# An antibody against the cyclin-dependent kinases regulatory subunit

A methionine sits on a surface loop of the cyclin-dependent kinases regulatory subunit from Basidiomycota, a greasy side chain just after a run of polar ones. That loop and the surrounding helices formed the site for the antibody Fv followed here.

Target sequence: MSKEEAPNEPTYEDYVERIQYSDKYNDDEWEYRHVILPKKMLKLLPEDYFDPAEPGVLRILSVEEWRQLGITQSMGWEHYEVHAPEPHILLFRREKDFLEKYQALVEAQHKQAEASAPAHAQTNGNK

Starting antibody: VH: EVQLVQSGAEVKKPGESLKISCKGSGYNFELSSLGWVRQMPGKGLEWMGIILPKMSFIRYSPSFQGQVTISADKSITTAYLQWSSLKASDTAMYYCARTGYTLYRFLEHWGQGTLVTVSS VL: DIVMTQTPLSSPVTLGQPASISCRSSQSLLHNDDVNLLYWLQQRPGQPPRLLIYEASLRYSGVPDRFSGSGAGTDFTLKISRVEAEDVGVYYCMQEFQLPYTFGGGTKVEIK

Computed backbone of the complex, before any changes:
Amino acid sequence: MSKEEAPNEPTYEDYVERIQYSDKYNDDEWEYRHVILPKKMLKLLPEDYFDPAEPGVLRILSVEEWRQLGITQSMGWEHYEVHAPEPHILLFRREKDFLEKYQALVEAQHKQAEASAPAHAQTNGNK
Amino acid sequence: EVQLVQSGAEVKKPGESLKISCKGSGYNFELSSLGWVRQMPGKGLEWMGIILPKMSFIRYSPSFQGQVTISADKSITTAYLQWSSLKASDTAMYYCARTGYTLYRFLEHWGQGTLVTVSS
Amino acid sequence: DIVMTQTPLSSPVTLGQPASISCRSSQSLLHNDDVNLLYWLQQRPGQPPRLLIYEASLRYSGVPDRFSGSGAGTDFTLKISRVEAEDVGVYYCMQEFQLPYTFGGGTKVEIK
Repeated sequence: MSKEEAPNEPTYEDYVERIQYSDKYNDDEWEYRHVILPKKMLKLLPEDYFDPAEPGVLRILSVEEWRQLGITQSMGWEHYEVHAPEPHILLFRREKDFLEKYQALVEAQHKQAEASAPAHAQTNGNK
Repeated sequence: EVQLVQSGAEVKKPGESLKISCKGSGYNFELSSLGWVRQMPGKGLEWMGIILPKMSFIRYSPSFQGQVTISADKSITTAYLQWSSLKASDTAMYYCARTGYTLYRFLEHWGQGTLVTVSS
Repeated sequence: DIVMTQTPLSSPVTLGQPASISCRSSQSLLHNDDVNLLYWLQQRPGQPPRLLIYEASLRYSGVPDRFSGSGAGTDFTLKISRVEAEDVGVYYCMQEFQLPYTFGGGTKVEIK
């Protein structure tokens, strides 16, 4: 903690502010984008985020893992490919109809919840 | 199933110390951020701070900087909020919640709350 | 700090009629031309808050379609198309755009 308070050293939050997000691009099925981490940020990442077979190269990260890095983007993006020549660049994709599929799932879960609720308990949503 | 279970209600006097807890289960505690939220009686919600356990990152709202300490014990998937010297103005409901850098599954998990009453 | 301003403070509504709640932020919540980091929470009497809407407009799992979120940038709206008895409570907007995270002051929805 005292090291991160040193006046001349960047904090984790300083690196997060330097993350760069590309414009989106597409094909018939997918949206794509890439996210560029500051190179020095790689030194702060947990060792288990790296590919053991390729030194200095990130492995495919889960949604939880890349969000914890401070990467902020809308729902549905997945880290789908490692860019070994420039390991600080993460490649993302999302299905073009993701939001439609998600909203359909929400509607189905709502109908299932209504069907399973006891009638006398439905107006008592506080418990 | 994701659960956040908080420690029980507390009745304290001004000047006493207190440490309340929030135990998470059903998710990867280390990779989720956890925040603390205060709700004073009859008032709205106030974000107090956040902890990111994997990165050992802790950030406080300016209103709470130096007033409380946020910590976690990853081995028992438990976060803590503590005061070294309580004031009557600390009387409130305190919630833990998964906030901040959340999964695409959202900020949907809140603890049941811990009522802290500080009176002489 | 980003200031979140909600209106109205209280919204008494006839059962079955619509309710509309406004939230304004002191700066844009649109991150990188991609996502508005704005959330709506519901707190029923005596309960912890629960998530209704995330990313300004996406309903959380199990939330009825009578709840809808809209808006972008600095101006956001939560609408309840037909208020039911179970919708009584206080509604909050919250921003996750930057630390410290902040809430609106809340809007109490009640049946008149």

All structures and outcomes were computed, so each change in binding is a prediction rather than a measurement. Each step mutated the template, meaning the best design so far. Antibody residues are labelled heavy or light, and unlabelled residues belong to the target. Numbering runs sequentially along each chain.

## The margins of CDR-H2 and CDR-L3

Step 1, heavy S56→D / light Y101→R, reduced predicted binding. Neither original residue had a steady contact with the target, and the variant could not be placed with confidence, so the contacts do not explain the loss. The starting design remained the template.

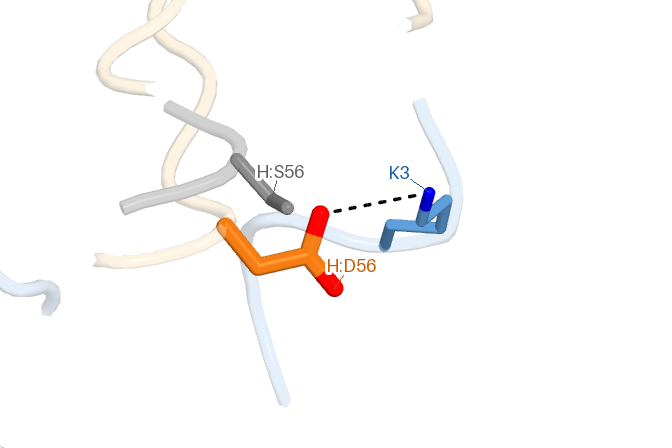
Heavy S56→D is shown with target K3, with the old side chain in gray, the new one in orange and the target in blue. Here and below, any dashes link polar atoms that lie close in one sampled model; the text counts only contacts that most of the models share.

## Around the methionine loop

Step 2, light D34→W, was predicted to impair binding severely. This CDR-L1 aspartate had formed salt bridges with K24 and R33 and hydrogen bonds to the backbone and side chain of S74. No reliable pose emerged for the variant. Tryptophan is bulky and uncharged, so it probably could not replace a small carboxylate in that basic, polar patch.

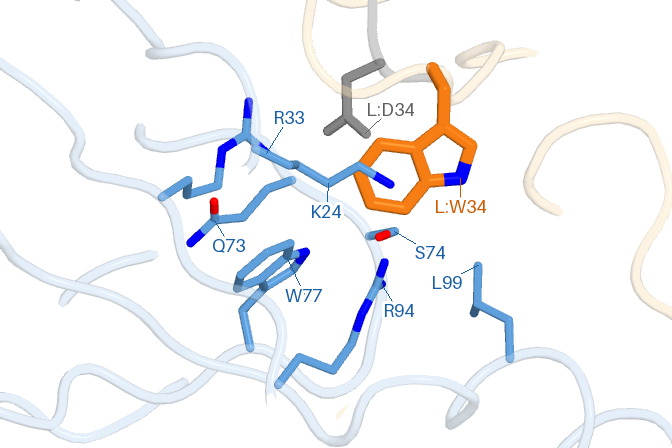
Light D34→W is shown with target K24, R33, S74 and W77.

In step 3, heavy Y104→R / light D34→G, predicted binding also fell sharply. Heavy Y104 in CDR-H3 had rested against M75, while glycine at light 34 left no side chain to reach K24 or R33. The new pose was uncertain, and either mutation could have contributed. Still, poor results with both tiny and large replacements suggested that the missing carboxylate mattered more than crowding.

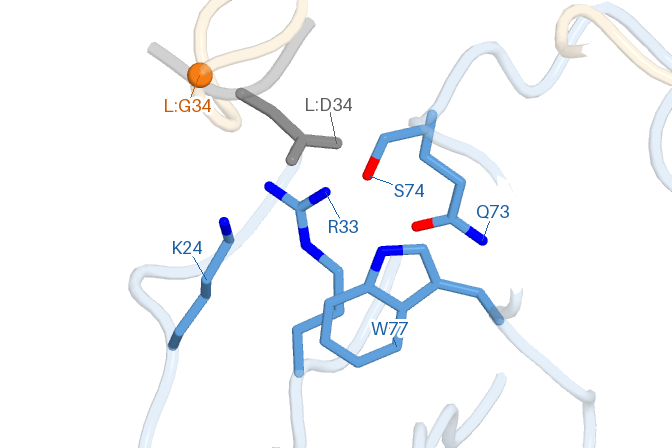
Light D34→G is laid onto the template's pose, beside target K24, R33 and S74.

With step 4, heavy T102→S / light L37→F, the modelled interface deteriorated. Heavy T102 had only grazed R67, whereas light L37 had packed against T72. A rigid ring may have fitted poorly against the loop, but there was no dependable pose to check, and the mutations were not separated.

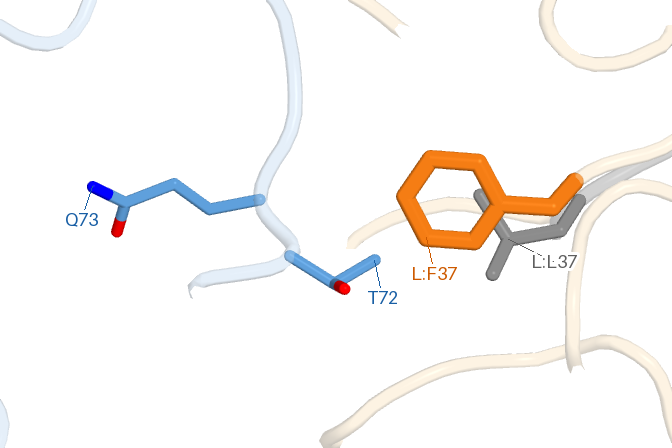
Light L37→F is shown next to target T72 and Q73.

Step 5, heavy E30→T / heavy Y104→S, left predicted binding about the same. Heavy E30 had brushed Q68, and the threonine made a backbone hydrogen bond to it. The serine gave up the tyrosine's contact with M75, while heavy L103 gained one with Q73. Either the ring was dispensable here or the gains offset its loss. The template was kept.

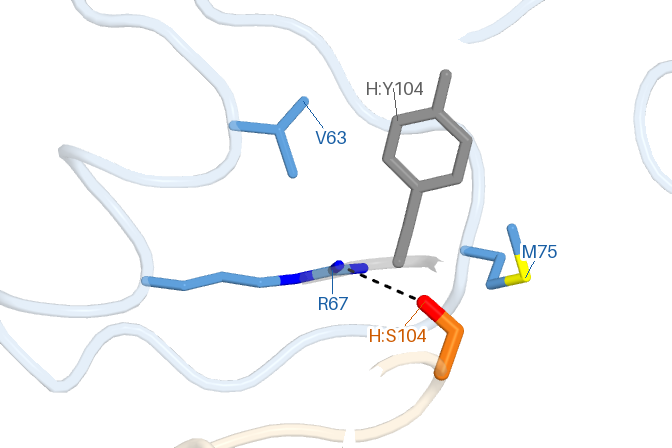
Heavy Y104→S is shown with target V63, R67 and M75.

## The helix carrying Q68

Step 6, heavy L52→I, was predicted to impair binding. The CDR-H2 leucine had lain against Q68, and the isoleucine variant found no convincing pose. These side chains match in size, but isoleucine branches closer to the backbone, which suggests that shape mattered here as well as hydrophobicity.

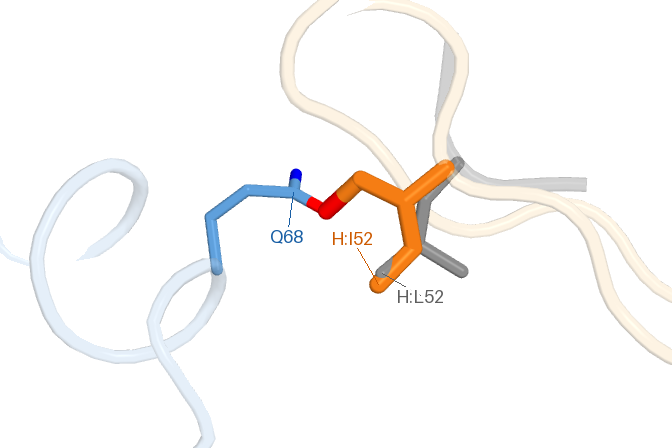
Heavy L52→I is shown beside target Q68.

Step 7 introduced heavy L31→Y / heavy S33→Y, and predicted binding was reduced. In CDR-H1, heavy L31 had packed against E64 and E65 and hydrogen-bonded through its backbone to Q68, which heavy S33 touched only lightly. The added rings may have crowded the helix, although the variant's placement was too uncertain to tell.

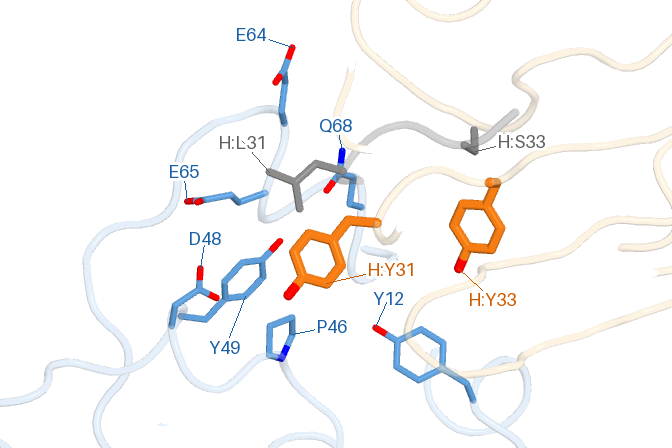
Heavy L31→Y / heavy S33→Y is shown with target Y49, E64, E65 and Q68.

## CDR-L1 and the basic patch

In step 8, light D34→R / light V35→Q, the modelled interface deteriorated badly. Arginine put a positive charge at the position that had paired with K24 and R33, and glutamine replaced a compact valine lying against Q73 and S74. Lost salt bridges and charge repulsion are plausible causes, though no trustworthy pose was available to confirm them.

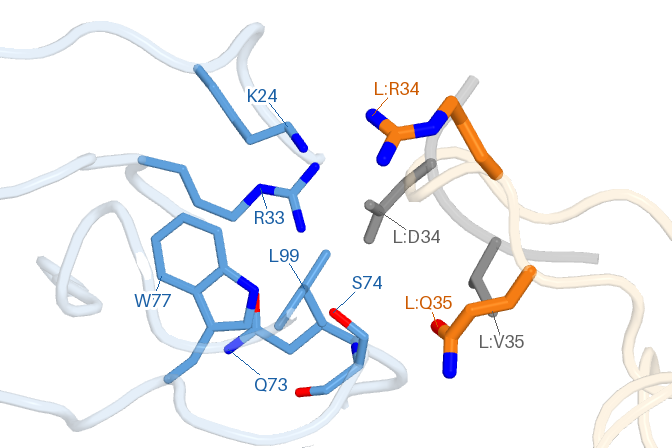
Light D34→R / light V35→Q is shown with target K24, R33, Q73 and S74.

After step 9, light H31→F / light N36→D, predicted binding was essentially unchanged. Phenylalanine kept the histidine's packing against Y21 and T72 but lost its hydrogen bond to the T72 backbone. Light 36 made no lasting contact in either form. Elsewhere, heavy L52 gained contact with Y12, and heavy L31 lost its backbone hydrogen bond to Q68. A flat ring seemed sufficient at light 31, but neither mutation was carried forward.

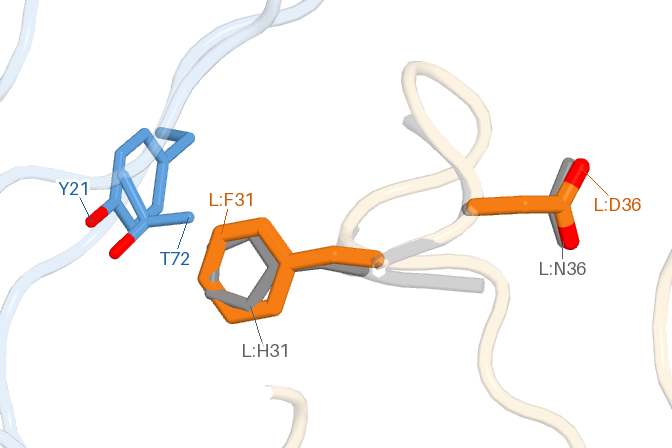
Light H31→F / light N36→D is shown with target Y21 and T72.

Step 10, light D34→I / light E55→M, greatly reduced predicted binding. Light E55 in CDR-L2 had packed against S74 and M75 and hydrogen-bonded to the M75 backbone. With both acids replaced by hydrophobic residues, the antibody could not be positioned reliably. The loss of light D34 might have been enough, so the effect of the new methionine remained unknown.

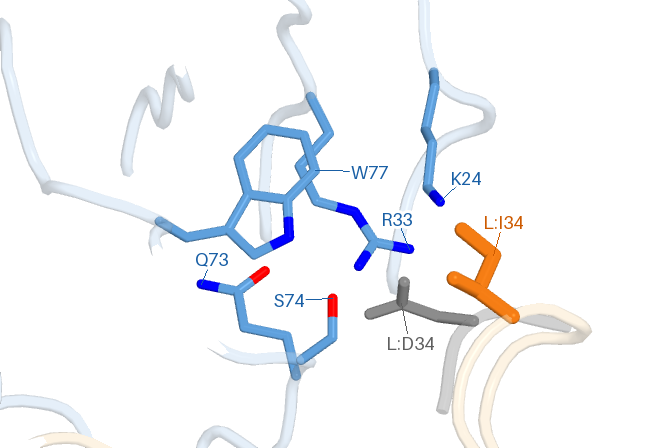
Light D34→I is overlaid on the template's pose, near target K24, R33 and S74.

For step 11, heavy R59→K / light D34→R, the prediction was a large loss of binding. Heavy R59 had packed against E13 and formed a salt bridge with it. The new contacts could not be established, but lysine preserves the positive charge, making the charge reversal at light 34 the likelier cause. The template was still the starting design.

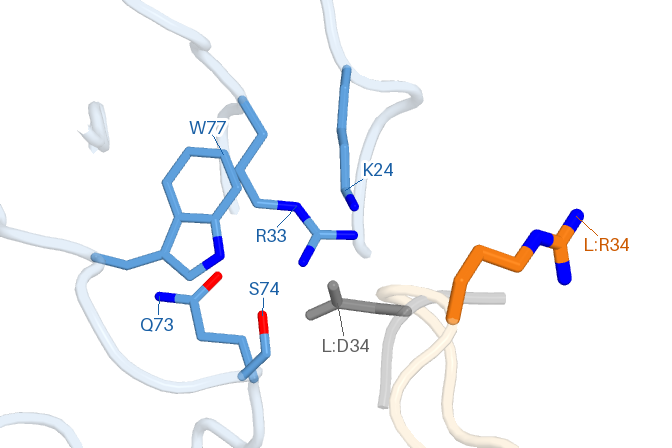
Light D34→R is laid onto the template's pose, with target K24, R33 and S74.

## CDR-H3 and the helix carrying Q109

Step 12, heavy R105→E / heavy L107→K, greatly improved predicted binding. Neither original residue had held a steady contact with the target. The new glutamate hydrogen-bonded to Q109, while the lysine remained without a target partner. Their neighbours rearranged too: heavy Y101 gained packing against M75, and heavy Y104 moved from M75 to F98.

Aromatic rings pair well with both methionine and phenylalanine, so the benefit may have come from a better-seated loop as well as the new hydrogen bond. Neither mutation was tried alone, and both went into the new template.

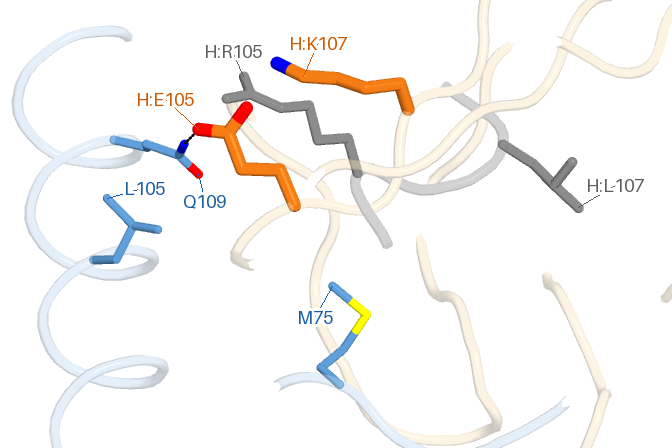
Heavy R105→E / heavy L107→K is shown with target M75, L105 and Q109.

## CDR-H2 between E13 and D48

Step 13, heavy F57→Y, was predicted to improve binding. Tyrosine retained the ring's packing against Y12 and added a hydrogen bond to E13. The extra hydroxyl probably helped because it offered a donor to a nearby carboxylate without sacrificing the aromatic contact. This variant became the template.

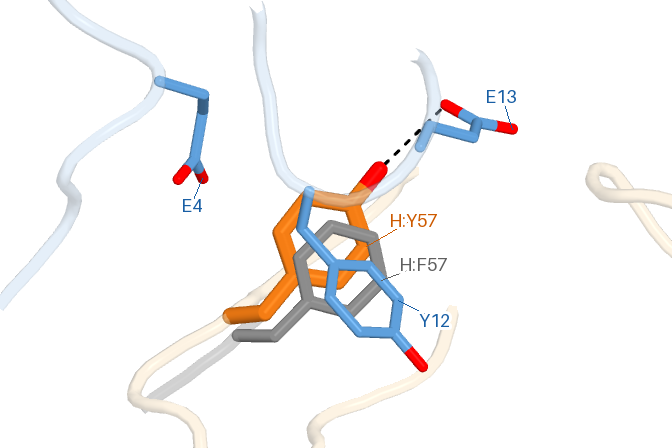
Heavy F57→Y is shown with target E4, Y12 and E13.

With step 14, heavy K54→Y / light N32→F, the modelled interface deteriorated sharply. The tyrosine kept the lysine's contacts with P46 and Y49 and reached Q68, but the salt bridge to D48 became a hydrogen bond. The phenylalanine kept the asparagine's contact with Y21 and added R33.

The pose also shifted. Heavy S32 lost its backbone hydrogen bond to Q68, heavy L52 its packing against Y12, and heavy Y57 its hydrogen bond to E13. Extra local packing apparently could not repay the lost charge pair and wider disruption, though neither mutation can be blamed alone. Both were dropped.

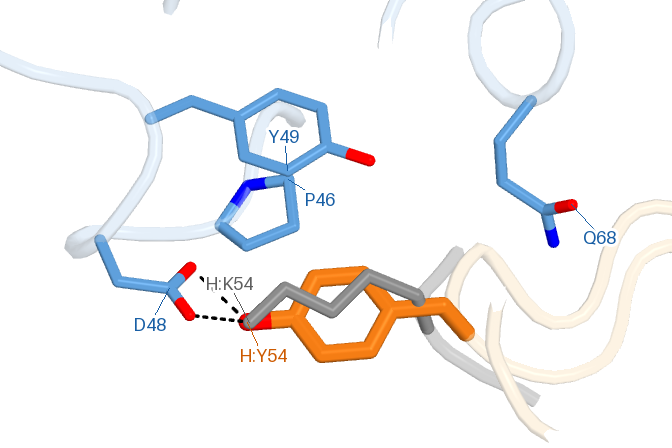
Heavy K54→Y is shown with target P46, D48, Y49 and Q68.

## The base of CDR-H3

Step 15, heavy E108→M, made no appreciable difference to predicted binding. Neither side chain engaged the target steadily. Heavy L31 gained a backbone hydrogen bond to Q68, while heavy L103 lost contact with V63 and light R59 lost its salt bridge to E107. The template stayed as it was.

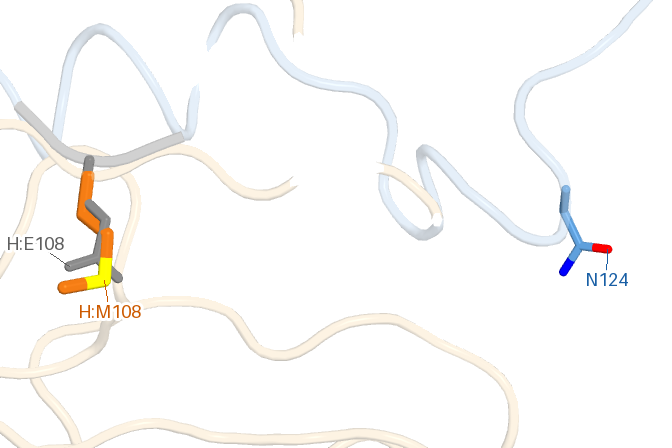
Heavy E108→M is shown with target N124.

## The whole interface

The best design came from step 13 and carried heavy F57→Y / heavy R105→E / heavy L107→K. Its predicted binding was much improved over the start, and its interface was modelled with moderate confidence.

Final antibody: VH: EVQLVQSGAEVKKPGESLKISCKGSGYNFELSSLGWVRQMPGKGLEWMGIILPKMSYIRYSPSFQGQVTISADKSITTAYLQWSSLKASDTAMYYCARTGYTLYEFKEHWGQGTLVTVSS VL: DIVMTQTPLSSPVTLGQPASISCRSSQSLLHNDDVNLLYWLQQRPGQPPRLLIYEASLRYSGVPDRFSGSGAGTDFTLKISRVEAEDVGVYYCMQEFQLPYTFGGGTKVEIK

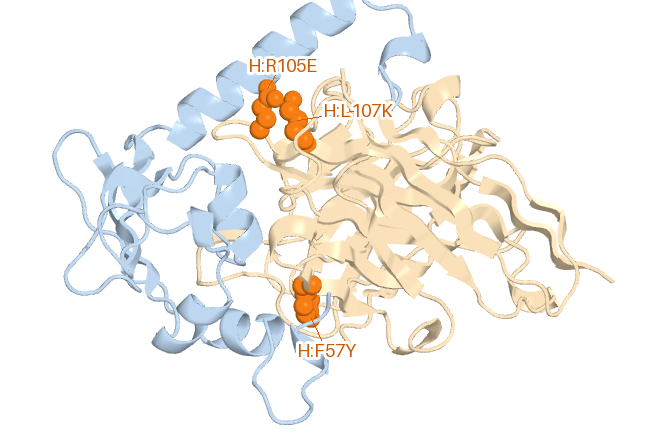
The final complex is shown with the target in pale blue, the antibody in pale orange and the side chains of heavy F57→Y / heavy R105→E / heavy L107→K as orange spheres.

The predictions favor a binder that matches this target's charged patches. The clearest case is aspartate at light 34, facing K24, R33 and S74. Every variant that replaced it fared far worse, although only tryptophan was tried alone. The acidic D48 and E13 appear to suit positive partners, here lysine at heavy 54 and arginine at heavy 59.

They also favor tyrosine at heavy 57, serving both Y12 and E13, and leucine over isoleucine at heavy 52. In CDR-H3, they prefer heavy E105 and heavy K107 together, with the glutamate reaching Q109 and the tyrosines at heavy 101 and 104 meeting M75 and F98. At light 31, either histidine or phenylalanine seems acceptable against Y21 and T72.

Above all, the predictions argue against removing or reversing the charge at light 34. More tentatively, since these mutations came in pairs, they discourage new aromatic bulk at heavy 31, 33 and 54 and at light 32 and 37.